Biochemist: This site on a TrkA family protein from Eubacteriales mixes acidic side chains with small hydrophobic patches and an exposed strand edge. A binder must cover the nonpolar surface without leaving charges or backbone groups unpartnered. Ours is a nanobody, and both chains are numbered sequentially.

Target: MKIGIAGGREEADYLIGLLMKDKHRLIVINDDRTYCEHLAAEYDKISVVYGNPGSEEVLSDAGIRGADVMIALSGKDADNLEICQMAKQMFSVRKTVCMVKNPGNVEIFKELGIDQVISPVHILAQYLTQSS

Starting nanobody: QVQLVESGGGLAKPGGSLRLSCVATGTIDSMSIVGWYRQAPGKDRELVAEILSGGEIDYADSVKGRFTISRDDAKNAVYLQMSDLKSEDTAVYYCNILVSTDKKYYSWLYNYWGQGTRVTVSS

Computed backbone of the complex, before any changes:
Amino acid sequence: MKIGIAGGREEADYLIGLLMKDKHRLIVINDDRTYCEHLAAEYDKISVVYGNPGSEEVLSDAGIRGADVMIALSGKDADNLEICQMAKQMFSVRKTVCMVKNPGNVEIFKELGIDQVISPVHILAQYLTQSS
Amino acid sequence: QVQLVESGGGLAKPGGSLRLSCVATGTIDSMSIVGWYRQAPGKDRELVAEILSGGEIDYADSVKGRFTISRDDAKNAVYLQMSDLKSEDTAVYYCNILVSTDKKYYSWLYNYWGQGTRVTVSS
């Protein structure tokens, strides 16, 4: 698959490591220069772009158009919503995955057209209360 | 499209000196992280020295005080000055350069390796 990964640090590290076990084309866009340098040095077969993943110009030039998945992992829910909406609406990305810090955003972001919205806090609460 | 050309290896006596050079050719905007690695016969490749993008320099403990890494961004070059050479420094030395292709608002990052230059230290 062609997969875009926007933002993140520890969660992006784990995800990239798992995805590199399969034959995917990964495009990583991150606004932390030091992190981008470590990724580019560690993995020969991923594309690394140091830049703002919320920028239309950056997403366009990174080659996200027609990707199978965009995964937004930044620390700001509003930024992740915007990244996923641009990916789908402007670049014809097939599936959008958005991580949110505020569990109250899960249903709202789904209604706004995000294909999958993941809240670690929401998932933990489901396990603790057995409400799932 | 980018190639790293290493030079300066060869035969040295214990206590001697060599200067390794690595020049990046092709279209590059800047060098980010640069370094030298080495691989002795029958051993894994190991870091010798590197310059991080912020300018911090790391040396392997075995070469501290004897080796000096430097860079010349105008020439797209990386150097390793080796002094007080020992037989344990015998290895193939590899240049490693992380290249940045800079645009106004973003950069692509690419990692390159040289083909290696042999250093032999014999008593």

Structural biologist: Every structure and effect here is predicted; no binding measurements are involved. The binder's CDR3 runs along the target strand V48 to Y50, while CDR1 and CDR2 reach the target's helical E37. Each round applies substitutions to the running best, and only improvements carry forward.

Biochemist: In CDR3, Y106 touches target V49, V58 and D61, hydrogen-bonding to D61, and S107 pairs backbones with target Y50. Is Y106T/S107T something I'd regret ordering, binding-wise?

Structural biologist: No, predicted binding improves, making this the running best. Both threonines keep those contacts, T106 adds a backbone bond to D61, and binder Y105 now reaches target E57, V58 and D61, though binder S100 releases target R33. Threonine's branched side chain favors extended backbone, which may suit this pairing.

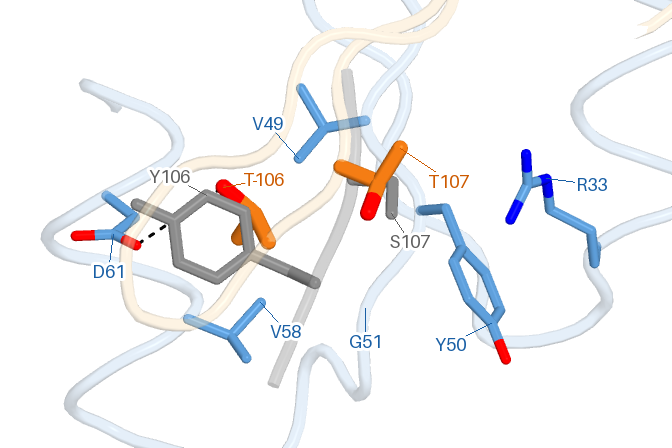
Y106T/S107T beside target V49, Y50, V58 and D61, with old side chains gray, new ones orange and target residues blue. Dashes in these pictures mark polar contacts in a single prediction; the text goes by what most predictions agree on, which may be fewer bonds.

Biochemist: Those threonines hold the strand, and CDR3's N111 bonds to the backbone of target A41. How would T106Y/T107S/N111G change the interaction?

Structural biologist: It would weaken it greatly in the prediction, leaving no reliable binding arrangement. This is simply the starting sequence plus N111G, so the glycine is implicated, perhaps through a lost hydrogen bond or a floppier loop.

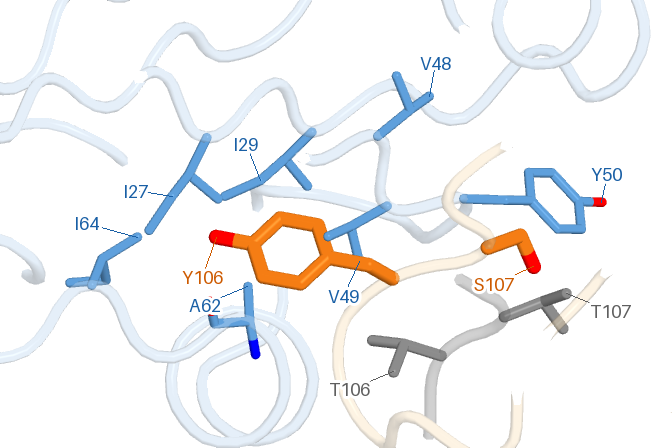
T106Y/T107S overlaid on the earlier design's pose, near target V48, V49, Y50 and A62.

Biochemist: CDR2's G54 has no steady contact. In CDR3, K103 grazes target D61, while L109 touches target C36, E37 and V48, pairing backbones with V48. Tell me whether G54D/K103R/L109F affects binding.

Structural biologist: It seems to: predicted binding improves, and all three carry forward. F109 keeps leucine's contacts and extends to target R33, A40 and Y50, though binder T106 loses its backbone bond to D61. D54 and R103 add no contacts, so the ring filling the space between helix and strand is the likeliest cause, although it isn't isolated.

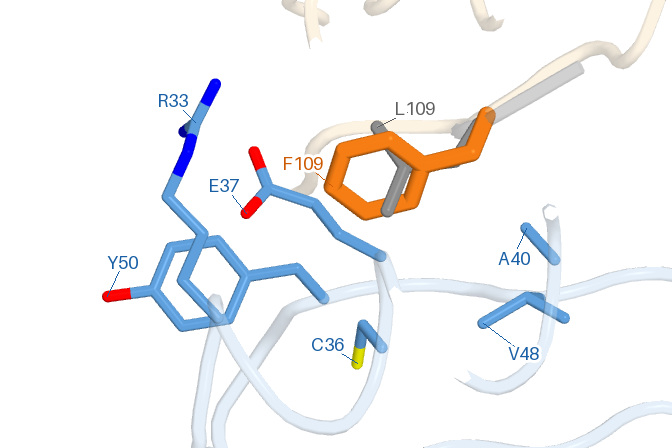
L109F among target R33, C36, E37, A40, V48 and Y50.

Biochemist: CDR2's L52 has no steady contact, CDR3's K104 skims target D61, and T106 sits against target V49, V58 and D61. Can you tell me how binding shifts, if at all, with L52D/K104P/T106Y?

Structural biologist: It shifts sharply downward in the model. Y106 still bonds to D61 but leaves V58, P104 loses touch, and binder N111 drops a bond to target D44. New links to target R33 don't compensate. Proline may distort the loop, or aspartate may unsettle the nanobody itself.

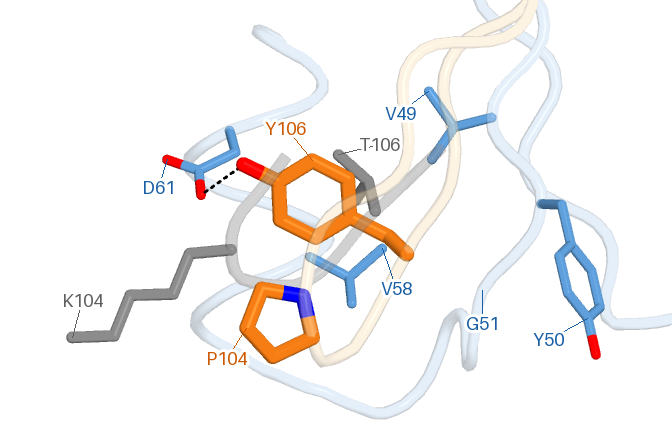
K104P/T106Y near target V49, Y50, V58 and D61.

Biochemist: In CDR3, T101 makes no lasting contact, and W108 lies against target V49 and A62. Would I regret ordering T101E/W108K?

Structural biologist: No, binding is expected to improve, and this becomes the running best. K108 keeps V49 and bonds to the backbone of target D61. Binder D102 gains a salt bridge with target R33, although F109 loses R33 and its backbone bond to V48. Lysine plausibly offers a nonpolar stem for the valine and a positive tip for the acidic surroundings. E101 stays clear of the target but could contribute indirectly.

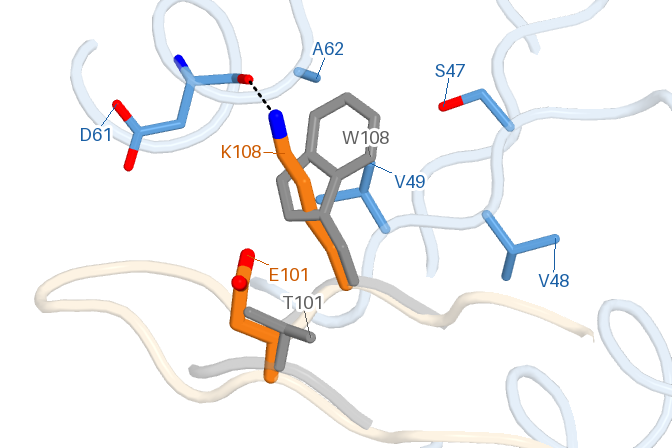
T101E/W108K with target V48, V49, D61 and A62.

Biochemist: CDR2's S53 hydrogen-bonds to target E37, and T106 covers target V49, V58 and D61. How would S53N/T106R change the interaction?

Structural biologist: It would weaken it, the model says. N53 keeps the E37 bond, and R106 forms a salt bridge with D61 but leaves V58. An exposed charge pair may be poor payment for a close nonpolar fit.

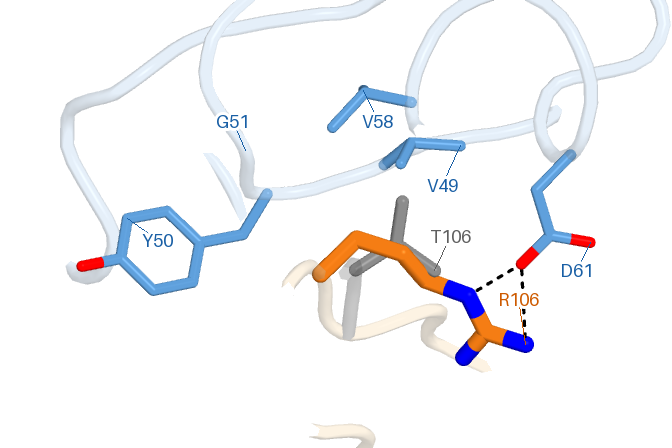
T106R beside target V49, V58 and D61.

Biochemist: T107 pairs with target Y50, and F109 nestles among target C36, E37, A40, V48 and Y50. Does T107I/F109R affect binding?

Structural biologist: It seems to: predicted binding weakens drastically, and the model finds no convincing complex. I suspect the arginine, which would push a charge into a largely nonpolar hollow.

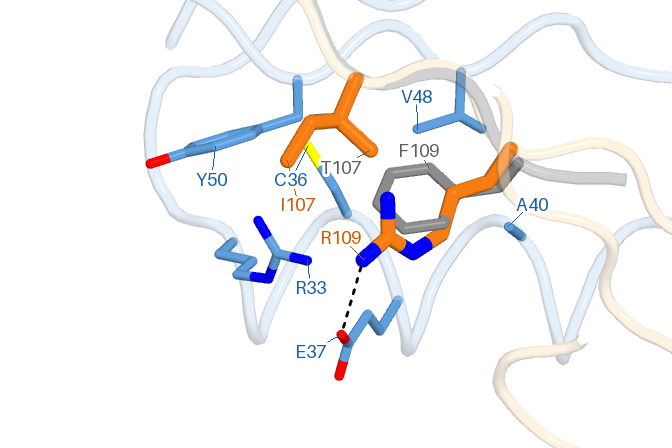
T107I/F109R with target R33, C36, E37, A40, V48 and Y50.

Biochemist: T106 rests on target V49, V58 and D61, and N111 bonds to target D44. How does binding shift, if at all, with T106L/N111D?

Structural biologist: The prediction shifts far downward. L106 keeps those neighbors and adds target A62, but D111 loses the D44 bond and only brushes target A40 and A41. Placing one carboxylate near another is the likelier problem.

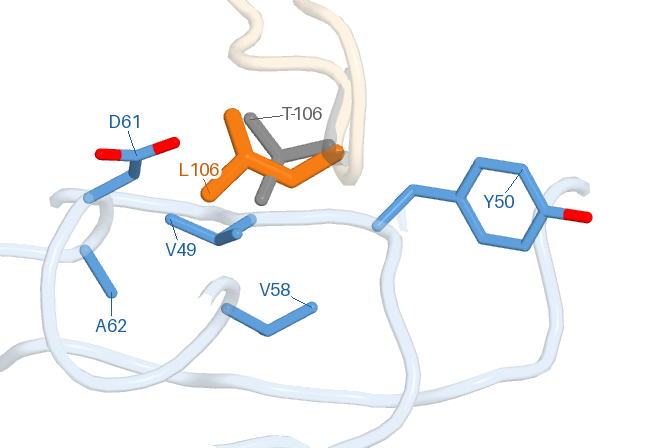
T106L against target V49, V58, D61 and A62.

Biochemist: S53 bonds to target E37, Y105 leans on target E57, and T107 pairs with target Y50. Is S53D/Y105Q/T107K an order I'd regret?

Structural biologist: Probably; predicted binding gets much worse. Q105 bonds to target S55 and E57, and D53 to target T34, but D53 also sits near the like-charged E37. K107 keeps the pairing yet lies against target R33, whose salt bridge with binder D102 disappears. Repulsion at either place could explain it.

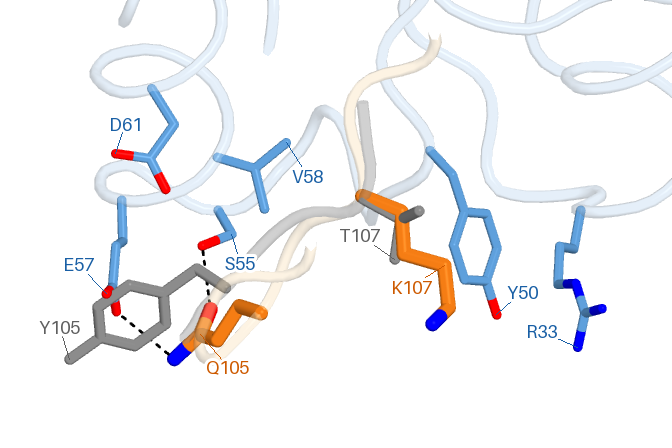
Y105Q/T107K near target R33, Y50, S55 and E57.

Biochemist: With Y105 against target E57 and F109 between the target's helix and strand, what would Y105F/F109I do to the interaction?

Structural biologist: It would be expected to weaken it. F105 still touches E57. I109 regains the backbone bond to target V48 but no longer nestles against V48 or Y50, and the binder's D102 and N111 lose their bonds to R33 and D44. Isoleucine probably underfills the hollow.

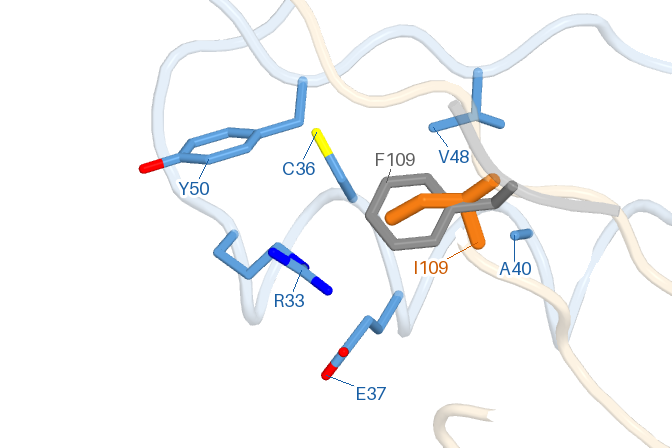
F109I among target C36, E37, A40, V48 and Y50.

Biochemist: The binder's I33, in CDR1, touches target E37, and Y105 touches target E57. Tell me whether I33P/Y105M affects binding.

Structural biologist: It appears to: modelled binding weakens severely. Both new residues keep those contacts, but binder S32 loses its hydrogen bond to E37. Proline may reshape CDR1, though methionine could share the blame.

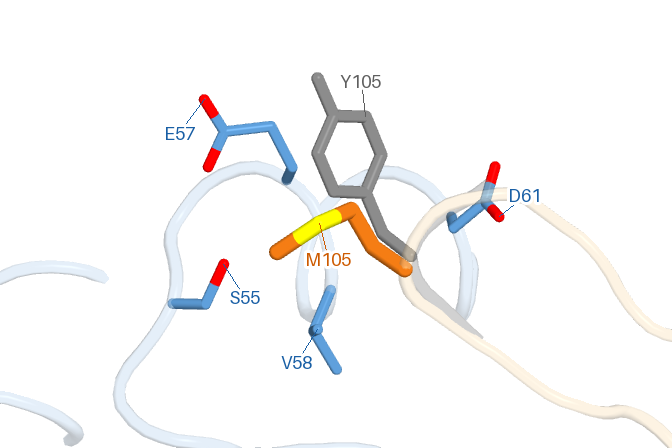
Y105M near target S55, E57, V58 and D61.

Biochemist: T107 pairs with target Y50, and N111 bonds to target D44. How does binding shift, if at all, with T107I/N111K?

Structural biologist: It doesn't shift appreciably in the prediction, so the running best stays. I107 keeps the pairing and touches target R33, while K111 forms a salt bridge with D44 and bonds to the backbone of target A41. Losing binder D102's bridge to R33 may offset that. Isoleucine looks tolerable, which strengthens the case against F109R earlier.

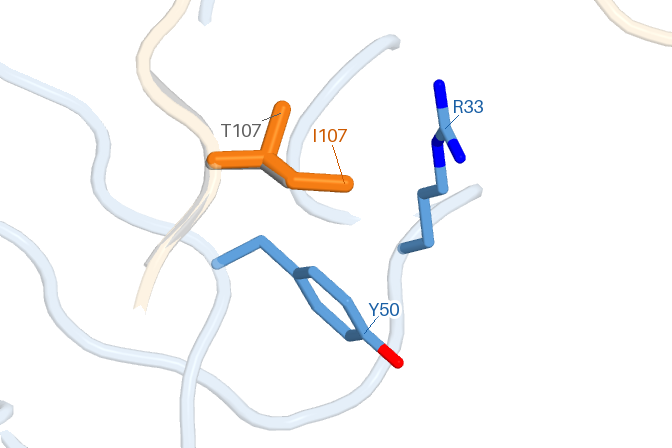
T107I beside target R33 and Y50.

Biochemist: Again T107 lies along target Y50, and F109 occupies the hollow by target V48. Would I regret T107K/F109P?

Structural biologist: Probably; predicted binding gets far worse, with no dependable placement of the binder. K107 allowed a defined complex before, so proline is the stronger suspect: it removes both the ring and the backbone NH available for strand pairing.

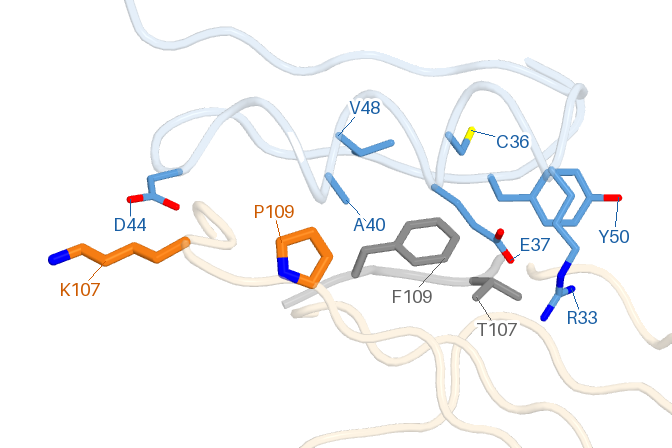
T107K/F109P with target R33, C36, E37, A40, V48 and Y50.

Biochemist: T106 touches target V49, V58 and D61, and F109 touches target C36, E37, A40, V48 and Y50. How would T106V/F109Y change the interaction?

Structural biologist: It would weaken it, by prediction. Both residues keep the same neighbors, so the contacts don't explain the decline. Removing a hydroxyl near D61 or adding one in the hollow might be costly.

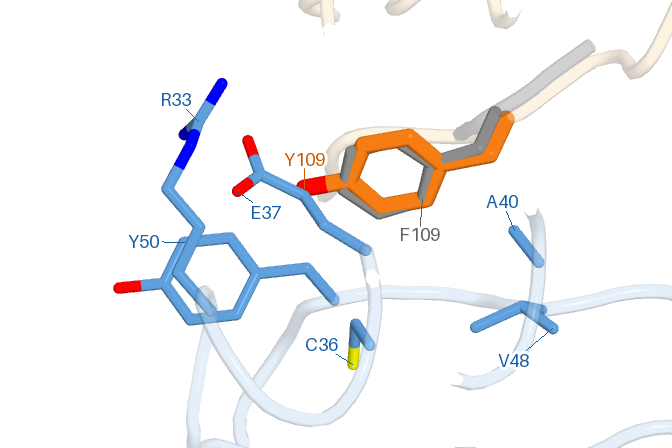
F109Y among target C36, E37, A40, V48 and Y50.

Biochemist: S53 hydrogen-bonds to target E37, and Y105 rests against target E57. Does S53A/Y105G affect binding?

Structural biologist: It seems to: computed binding weakens. A53 cannot make that bond, and G105 leaves E57. Binder R103 gains a salt bridge with target D61, but T106 slips off target V49 and V58, and K108 off V49. Tyrosine may help hold this stretch in place.

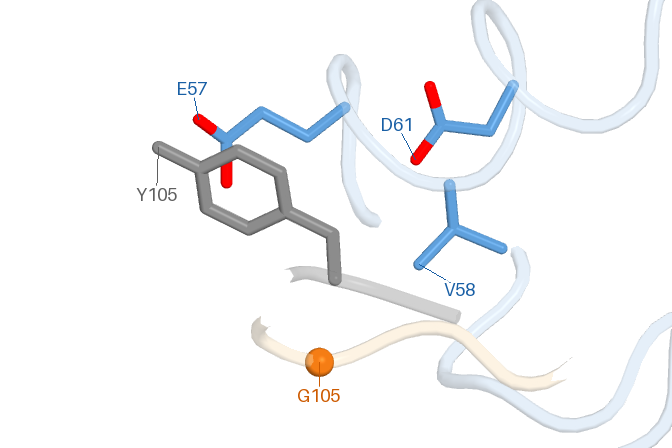
Y105G near target E57, V58 and D61.

Biochemist: Which design comes out best, and what does this target want?

Structural biologist: The best carries G54D/T101E/K103R/Y106T/S107T/W108K/L109F, with a confidently modelled interface and predicted binding far above the start.

Final nanobody: QVQLVESGGGLAKPGGSLRLSCVATGTIDSMSIVGWYRQAPGKDRELVAEILSDGEIDYADSVKGRFTISRDDAKNAVYLQMSDLKSEDTAVYYCNILVSEDRKYTTKFYNYWGQGTRVTVSS

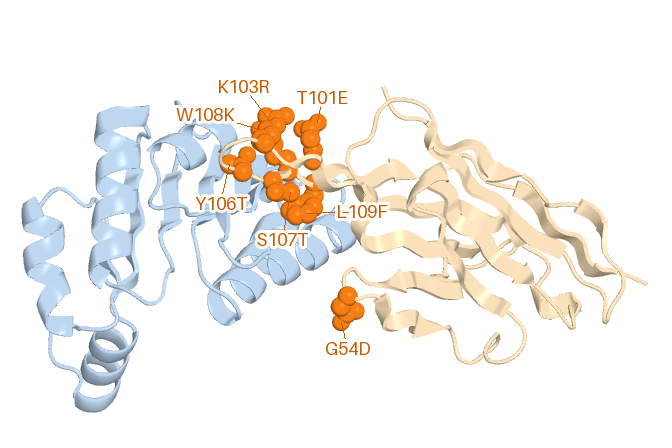
The whole final complex, target pale blue and binder pale orange, with side chains that differ from the start as orange spheres.

Structural biologist: The predictions favor a CDR3 lying along the target strand, with compact threonine at binder position 106 over V49 and V58, a branched residue at 107 pairing with Y50, lysine at 108 near D61, and phenylalanine at 109 between helix and strand. Around that core, they favor keeping binder Y105 against target E57, D102 opposite target R33, and hydrogen-bond donors at 32 and 53 for target E37 and at 111 for target D44.

Since substitutions came in groups, the warnings are inferences: avoid acids facing E37 or D44, long or bulky side chains at 106, anything smaller or more polar than phenylalanine at 109, and proline or glycine in the contacting stretches of the loops.